# Reading an antibody interface on a CheY-like receiver protein

The target is a bacterial response regulator receiver protein related to CheY, and the binder is an antibody Fv. Every structure and binding outcome here is a computational estimate, and none has been measured.

Target sequence: MAKILLIDDSWLTRRGLSGMISSSGHEIVEAENGMDGIKKIQDECPDCIFLDLLMPEMDGYEVLEILKEKNIKIPVIVCSADIQNTAKSKCLKLGAFDFLNKPPMVEEVLQVLEKALQI

Starting design: VH: EVQLVESGGGLVQPGGSLRLSCVASGFTFSSYEMNWVRQAPGKGLEWLSYISKNGSNTYYADSVKGRFTISRDNAKNSMYLQMNSLRAEDTAVYYCVREGGGFIGNVYYAYFDSWGQGTLVTVSS VL: DIVMTQSPLSLPVTPGEPASISCRSSQSLLFDGLNYLDWYLQKPGQSPQLLIYLASKRFSGVPDRFSGSGSGTDFTLKISRVEAEDVGVYYCMQNYNRATFGQGTRLEIK

Folding the sequences together gives this model.
Amino acid sequence: MAKILLIDDSWLTRRGLSGMISSSGHEIVEAENGMDGIKKIQDECPDCIFLDLLMPEMDGYEVLEILKEKNIKIPVIVCSADIQNTAKSKCLKLGAFDFLNKPPMVEEVLQVLEKALQI
Amino acid sequence: EVQLVESGGGLVQPGGSLRLSCVASGFTFSSYEMNWVRQAPGKGLEWLSYISKNGSNTYYADSVKGRFTISRDNAKNSMYLQMNSLRAEDTAVYYCVREGGGFIGNVYYAYFDSWGQGTLVTVSS
Amino acid sequence: DIVMTQSPLSLPVTPGEPASISCRSSQSLLFDGLNYLDWYLQKPGQSPQLLIYLASKRFSGVPDRFSGSGSGTDFTLKISRVEAEDVGVYYCMQNYNRATFGQGTRLEIK
Repeated sequence: MAKILLIDDSWLTRRGLSGMISSSGHEIVEAENGMDGIKKIQDECPDCIFLDLLMPEMDGYEVLEILKEKNIKIPVIVCSADIQNTAKSKCLKLGAFDFLNKPPMVEEVLQVLEKALQI
Repeated sequence: EVQLVESGGGLVQPGGSLRLSCVASGFTFSSYEMNWVRQAPGKGLEWLSYISKNGSNTYYADSVKGRFTISRDNAKNSMYLQMNSLRAEDTAVYYCVREGGGFIGNVYYAYFDSWGQGTLVTVSS
Repeated sequence: DIVMTQSPLSLPVTPGEPASISCRSSQSLLFDGLNYLDWYLQKPGQSPQLLIYLASKRFSGVPDRFSGSGSGTDFTLKISRVEAEDVGVYYCMQNYNRATFGQGTRLEIK
């Protein structure tokens, strides 16, 4: 059982990802924006992060930059509606563990999560 | 058969507090997100609060944020609403609501598929 | 908050006749090809019950005389032939974000 943080400003996306992951018995913590996400990383110490890119004020790229600057090693799986290959390349350069296109398949989510948690 | 039974309503003065309970039966309580919805006498429906399956995530309507706290105890098949700093406009029937849903393909959806009978809260001097 | 506006607010109907209720949202409820609009019925003295979800899908046990349609911001609930048991208040609700309800439409049999 691991603690998974979902950082996404979309109510529906957080509820969907939570639904996909909750059958695996993991604890899920949600953040509605990048700033709340950073606070919860510090307060909750999650084992894995799902991160949206397109968020107001502090976007997902800025979150990745902050995590890199702070040397935080928690695996980050980006889940984004941005289908451009440049978005994926930029996220991987910033240290993301993997990249999923929205809306992801249940199987994709569970497989990437298993790899990120090394189980 | 799915059953949701609210309790803890009553008469309270402005500024007072009440704790509502909802006891669930007929389904695996820990597998469902839960909500509170209220209805002032003769008025429409207002969503108030949400709690995730394990209780880790909660959300509130602006009208009650900071005053109301939702919680659950999955071992007791129970959900709670702690209501503080009560006001006259909080007078309503309070419903315990189960959230159902699923996926069409990989697209998520939810709805309120089971409602309790409600418990009346009256805030009056 | 997404504002949901119903019309009419009161709907007297002769038994056997059709009824139609309109619901409009202050923003589109379309997300990934689905319209996040539900319809609920509250019969006198009862709790609300789900009728229609995702704008047009009938919930289990709901008679086929109930149908929903619409997309984006404009939605309609239709009852092809109103029966005495259909009396009550009908609410639309959006579940695109934090749920909000329309004001309700009171359906009465004349």

Heavy-chain residues carry the prefix H: and light-chain residues L:, while residues without a prefix belong to the target. Numbering is sequential along each chain and follows no antibody scheme.

The starting Fv sits over the target helix bearing Trp11, Leu12 and Arg15. From CDR-H2, H:Tyr50 rests on Trp11 and Arg15, hydrogen-bonding to the latter, and H:Lys53 bonds to Ser22. H:Asn57 meets the strand from Ile28 to Glu30, while H:Tyr59 lies against Trp11 and Glu32 and bonds to Arg14 and Glu30.

In CDR-H3, H:Glu99 forms a salt bridge with Arg15, H:Phe103 and H:Tyr108 cover the helix around Gly16, and H:Asn106 meets the loop from Pro103 to Met105. CDR-L1 places L:Phe31 and L:Tyr36 on Leu12, and L:Asp32 on Pro103.

Each candidate is made from, and compared with, the baseline, meaning the best design so far.

## 1. L:p.Asn95Ser

The L:p.Asn95Ser variant is predicted to leave the Fv better able to bind the target. This CDR-L3 position only grazes Trp11 and Leu12, with either side chain. Elsewhere, the salt bridge between H:Glu99 and Arg15 disappears.

A smaller residue might let the loop settle more comfortably, but the contacts do not explain the gain. The mutation joins the baseline.

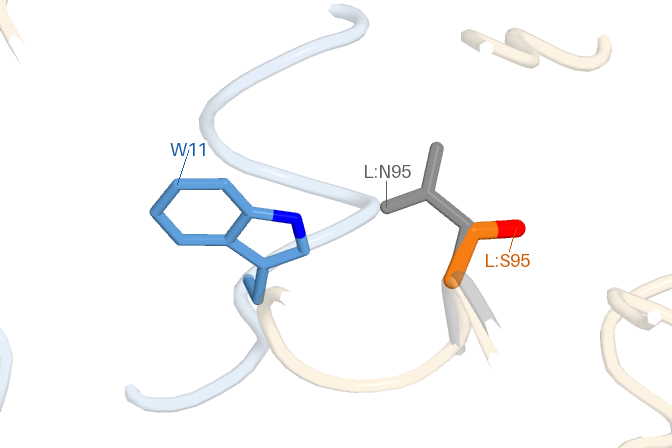
L:p.Asn95Ser near target Trp11, with the old side chain in gray, the new one in orange and the target in blue. Here and below, any dashes link polar atoms that lie close in one sampled model; the description keeps to bonds found in a majority of the models.

## 2. L:p.Arg98Lys

With L:p.Arg98Lys in place, the Fv is expected to bind better. The arginine in CDR-L3 lies against Trp11 and forms a salt bridge with Glu32, but it also brings positive charge close to Arg14.

Lysine keeps both useful contacts and loses that close approach. Relief of repulsion is a reasonable inference, since its compact charged tip can reach the acid without crowding the neighbouring base. This mutation is carried forward too.

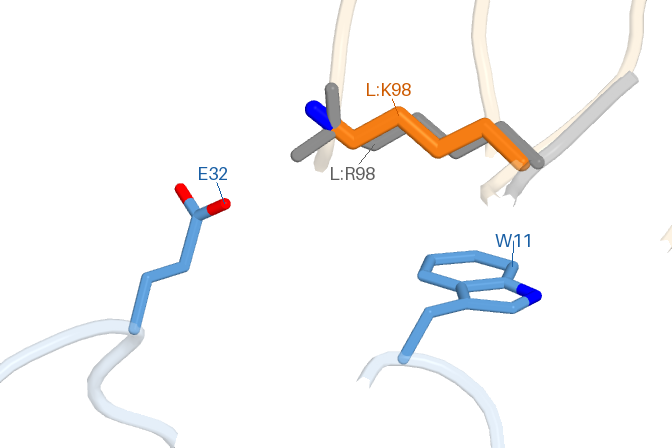
L:p.Arg98Lys with target Trp11 and Glu32.

## 3. H:p.Asn57Asp + L:p.Tyr96Phe

Set against the baseline, H:p.Asn57Asp + L:p.Tyr96Phe binds more weakly in the prediction. H:Asn57 hydrogen-bonds to the backbone of both Ile28 and Glu30. Aspartate still lies against Val29 and Glu30, but it keeps only the Glu30 bond and puts negative charge beside that glutamate. In CDR-L3, the ring at L:96 slips from resting on Leu12 to brushing Trp11 and Leu12.

An amide can both donate and accept hydrogen bonds, whereas a carboxylate only accepts, which makes the aspartate a plausible culprit. This pair alone cannot settle the matter, and neither mutation is kept.

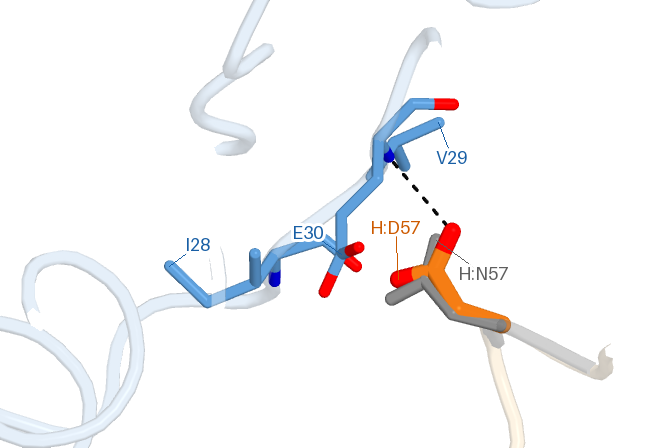
H:p.Asn57Asp beside target Ile28, Val29 and Glu30.

## 4. H:p.Ser56Arg + L:p.Asp32Tyr

Under H:p.Ser56Arg + L:p.Asp32Tyr, the modelled interaction is favoured. In CDR-H2, the serine offers a hydrogen bond to Glu27. The longer arginine lies along Glu27 and forms salt bridges with both it and Glu44, although it also approaches the positive Lys3.

On the other side of the site, L:Asp32 has only slight contact with Pro103 in this baseline, whereas tyrosine rests against Lys102 and Pro103. Aromatic rings suit proline and the hydrocarbon stem of lysine. Either mutation could account for the gain, and both enter the baseline.

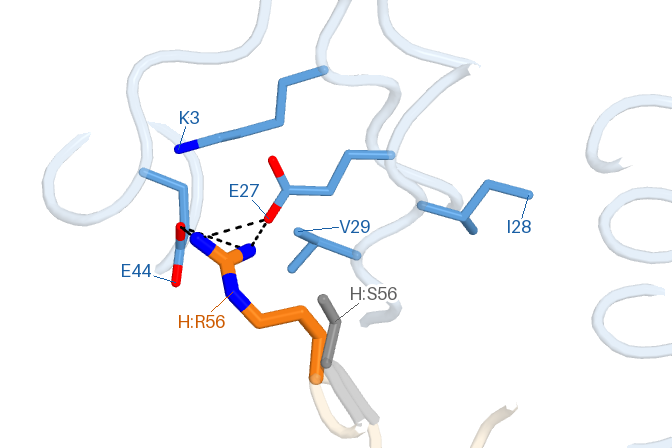
H:p.Ser56Arg with target Lys3, Glu27, Ile28, Val29 and Glu44.

## 5. L:p.Lys98Tyr

L:p.Lys98Tyr is predicted to be roughly neutral for binding. Tyrosine preserves the packing on Trp11 and replaces the Glu32 salt bridge with hydrogen bonds to Arg14 and Glu32. H:Glu33 also gains a salt bridge with Arg15.

A neutral hydroxyl can serve both the acid and the base, so this position apparently needs no charge. Like lysine, tyrosine avoids the arginine's repulsion with Arg14. With no clear gain, the baseline retains lysine.

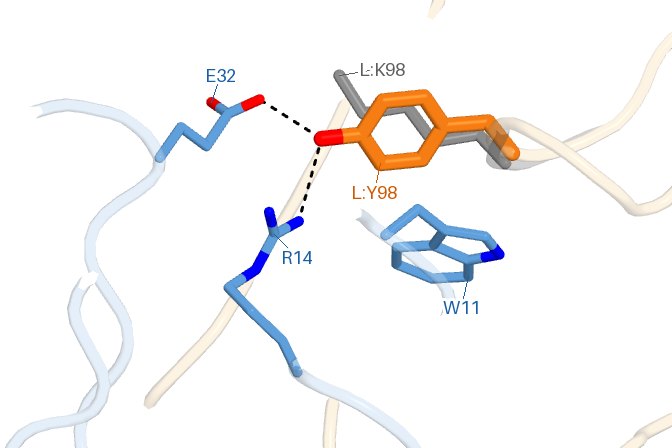
L:p.Lys98Tyr among target Trp11, Arg14 and Glu32.

## 6. L:p.Tyr96Phe

Computed affinity following L:p.Tyr96Phe alone is essentially unchanged. Both rings lie against Leu12, so the hydroxyl seems to add little beside this nonpolar residue.

This also points to H:p.Asn57Asp as the likelier cause of the loss in candidate 3, although the baseline has changed since then. L:Tyr96 stays.

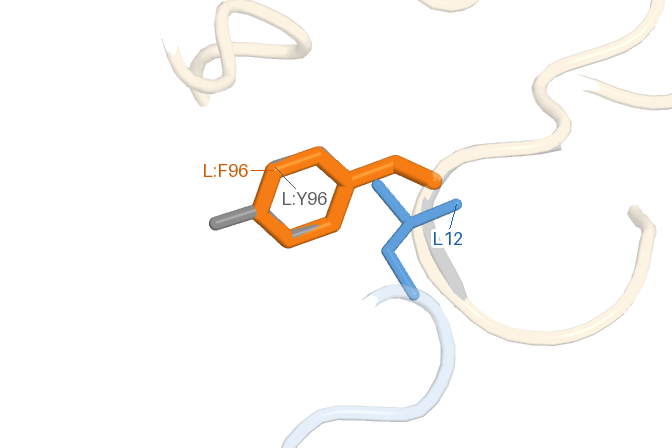
L:p.Tyr96Phe next to target Leu12.

## 7. L:p.Tyr36Asp

The L:p.Tyr36Asp variant is expected to leave the Fv about as able to bind as before. The CDR-L1 tyrosine rests on Leu12, which the short aspartate hardly reaches. H:Tyr108 picks up contact with Leu12, while H:Phe103 loses its contact with Gly19.

Leu12 has several binder residues around it, which may be why one ring can go at little cost. The mutation is not adopted.

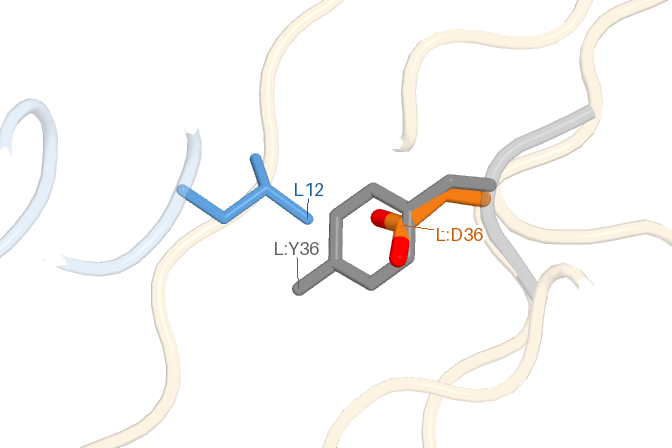
L:p.Tyr36Asp and target Leu12.

## 8. H:p.Lys53Arg + L:p.Tyr36Gly

With H:p.Lys53Arg + L:p.Tyr36Gly in place, predicted binding is much the same. H:Lys53 only skims Ser22 in the current baseline, and arginine does likewise. Glycine at L:36 has no consistent contact with the target, and H:Phe103 again leaves Gly19.

Opposing effects could be cancelling, but together with candidate 7 the simpler reading is that the L:Tyr36 ring is dispensable. The baseline stands.

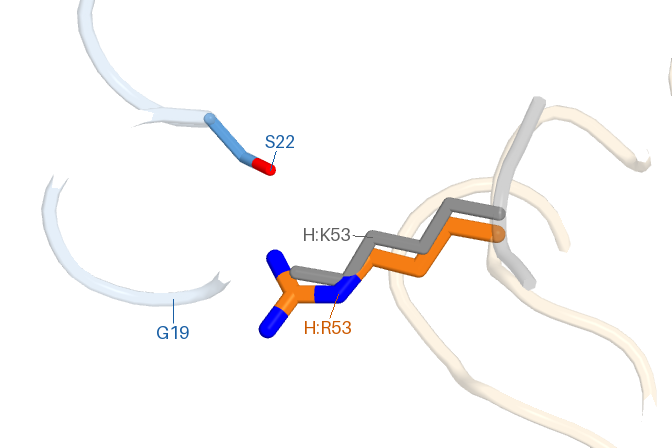
H:p.Lys53Arg near target Gly19 and Ser22.

## 9. L:p.Ser95Gly

Compared with the baseline, L:p.Ser95Gly binds about equally well in the model. Glycine, like serine, makes only glancing contact with Trp11 and Leu12.

The serine hydroxyl therefore seems unnecessary. Small size may be what distinguishes both residues from the original asparagine, though the contacts give no direct evidence for this. Serine remains.

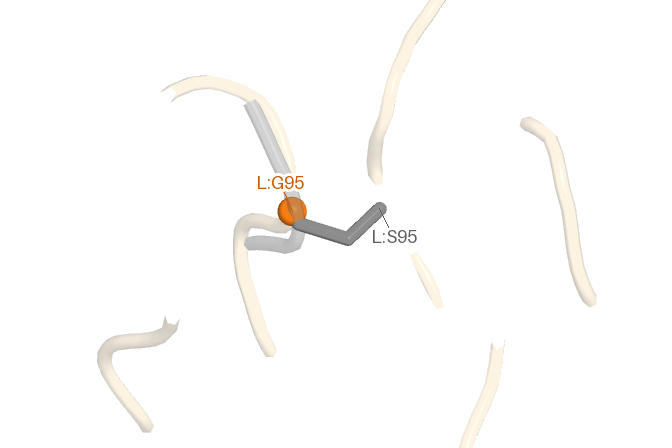
L:p.Ser95Gly, with no target residue close enough to be drawn.

## 10. H:p.Tyr108Asp

Under H:p.Tyr108Asp, the interaction is predicted to be disfavoured. The CDR-H3 tyrosine lies over Arg15 and Gly16. Aspartate still touches both and adds a salt bridge with Arg15. H:Glu99 also pairs with that arginine and H:Val107 reaches Pro103, but H:Tyr50 no longer packs against Arg15.

New salt bridges need not mean a better interface. Burying a carboxylate costs it its water, and a broad ring probably covers the flat surface at Gly16 better. The tyrosine is retained.

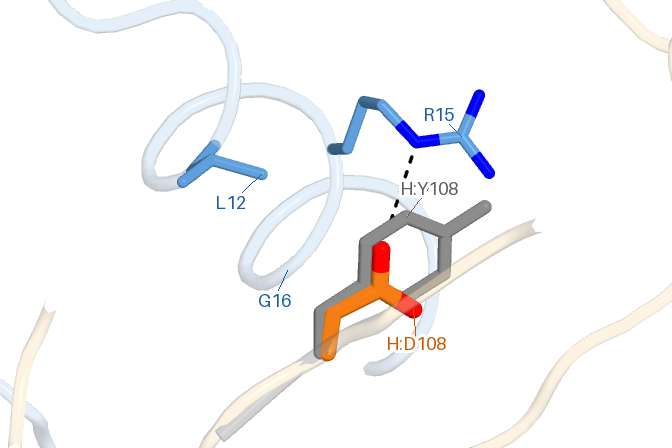
H:p.Tyr108Asp with target Leu12, Arg15 and Gly16.

## 11. H:p.Tyr50His

H:p.Tyr50His is computed to be about neutral for binding. The smaller ring keeps the CDR-H2 contact with Trp11 but gives up both the packing and the hydrogen bond with Arg15, which gains a salt bridge with H:Glu33.

That new partner may compensate, or the contact between tyrosine and Arg15 may simply be worth little. The baseline is unchanged.

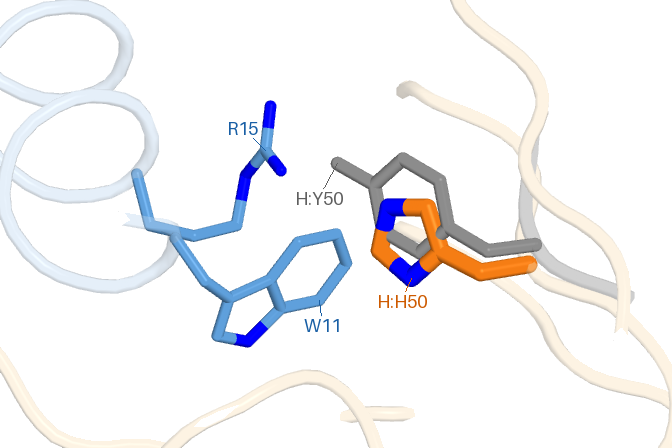
H:p.Tyr50His beside target Trp11 and Arg15.

## 12. H:p.Asn57Lys + L:p.Phe31Gln

Predicted affinity following H:p.Asn57Lys + L:p.Phe31Gln is far lower. Lysine touches Glu30 without forming a salt bridge, and both backbone hydrogen bonds and the Val29 contact are gone. Glutamine trades the phenylalanine's packing on Leu12 for faint contacts with Ser10, Leu12 and Thr13.

The disturbance spreads. H:Arg56 moves away from Glu44 and Lys3, and H:Tyr59 loses its bond to Arg14. New contacts from H:Glu99 and H:Tyr108 to Arg15, and from H:Val107 to Pro103, do not rescue the design. The loss fits a need for asparagine at H:57, but the lost CDR-L1 ring may contribute as well. Both mutations are discarded.

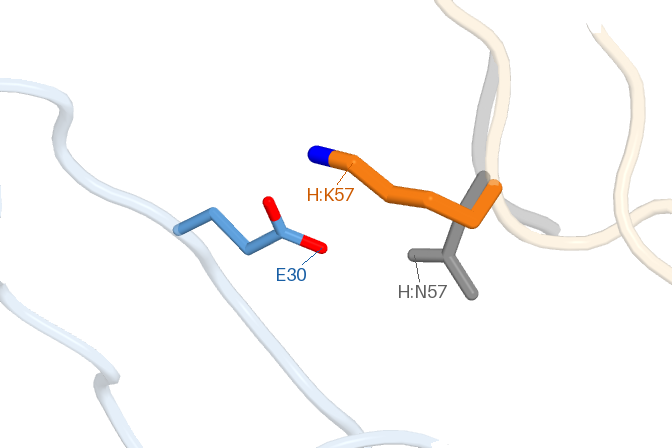
H:p.Asn57Lys near target Glu30, with the old binder laid onto the new pose.

## 13. L:p.Tyr96Ile

The L:p.Tyr96Ile variant is modelled as leaving binding about where it is. Isoleucine sits against Leu12 as the tyrosine does.

Taken with the phenylalanine result, this suggests that a nonpolar surface suffices here, aromatic or otherwise. The baseline keeps tyrosine.

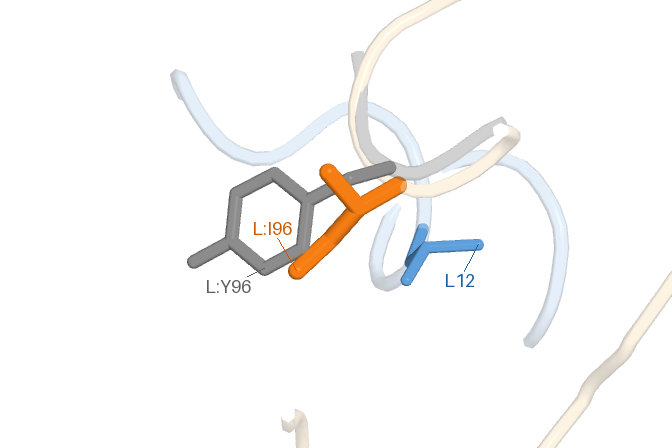
L:p.Tyr96Ile against target Leu12.

## 14. H:p.Tyr59Met

With H:p.Tyr59Met in place, the Fv is expected to bind worse. Methionine preserves the CDR-H2 packing on Trp11 and Glu32, but it has no hydroxyl to bond with Arg14 and Glu30. H:Glu33 and H:Glu99 both gain salt bridges with Arg15, without making up the difference.

Because the packing partners survive, the missing hydrogen bonds are the likeliest explanation. The mutation is not kept.

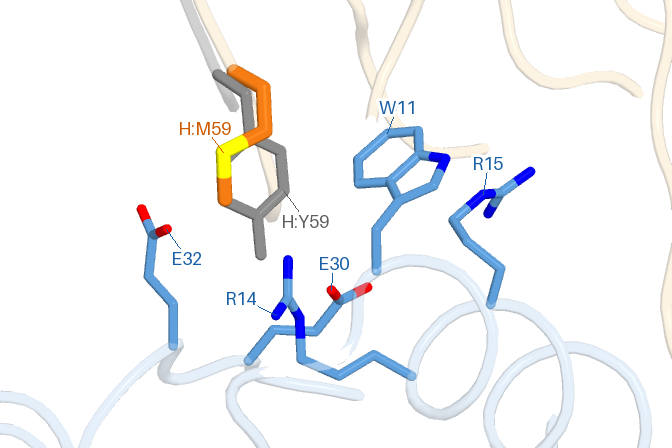
H:p.Tyr59Met among target Trp11, Arg14, Arg15, Glu30 and Glu32.

## 15. L:p.Tyr36Trp

Against the baseline, L:p.Tyr36Trp binds more weakly in the prediction. Tryptophan still rests on Leu12, but H:Phe103 loses contact with Gly16, while H:Glu33 moves against Arg15 and forms a salt bridge.

Since smaller residues are tolerated at L:36, excess bulk is a plausible cause, perhaps by nudging CDR-H3 out of position. Tyrosine stays.

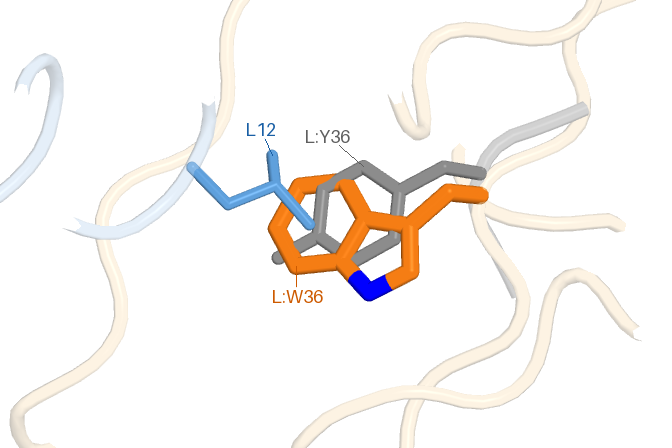
L:p.Tyr36Trp beside target Leu12.

## The resulting design

The best design is candidate 4, carrying H:p.Ser56Arg + L:p.Asp32Tyr + L:p.Asn95Ser + L:p.Arg98Lys. It is predicted to bind far better than the starting Fv, and its interface is modelled with confidence.

Final design: VH: EVQLVESGGGLVQPGGSLRLSCVASGFTFSSYEMNWVRQAPGKGLEWLSYISKNGRNTYYADSVKGRFTISRDNAKNSMYLQMNSLRAEDTAVYYCVREGGGFIGNVYYAYFDSWGQGTLVTVSS VL: DIVMTQSPLSLPVTPGEPASISCRSSQSLLFYGLNYLDWYLQKPGQSPQLLIYLASKRFSGVPDRFSGSGSGTDFTLKISRVEAEDVGVYYCMQSYNKATFGQGTRLEIK

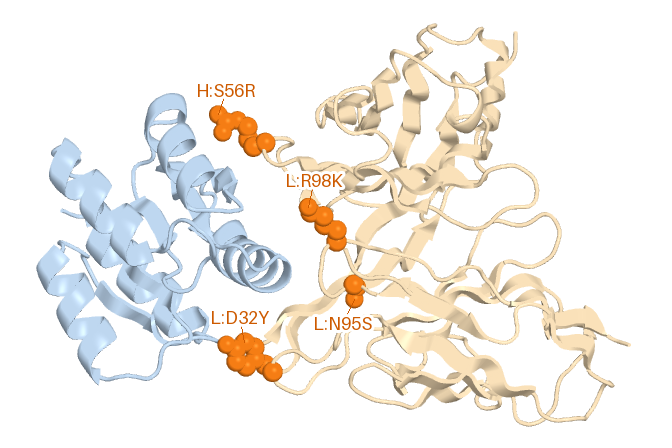
The whole final complex, with the target in pale blue, the binder in pale orange and the side chains that differ from the start as orange spheres.

## What this target wants

The predictions favour precise polar contacts from CDR-H2: asparagine at H:57 for the backbone of Ile28 and Glu30, and tyrosine at H:59 to link Arg14 and Glu30. Arginine at H:56, facing Glu27 and Glu44, and tyrosine at L:32, over Lys102 and Pro103, are favoured as a pair.

Along the helix, they favour tyrosine at H:108 over Arg15 and Gly16, and lysine or tyrosine at L:98 by Trp11 and Glu32. Serine or glycine suits L:95, tyrosine or histidine suits H:50, and L:96 accepts a ring or isoleucine. L:Phe31 on Leu12 is prudent to keep, though it is never changed alone. H:Phe103 and H:Asn106 also hold the modelled interface together but remain untested.

The predictions argue against arginine at L:98 beside Arg14, tryptophan at L:36, aspartate at H:108 and, probably, either charge at H:57. They also give no reason to chase salt bridges with Arg15, since no candidate that gains one improves on its baseline.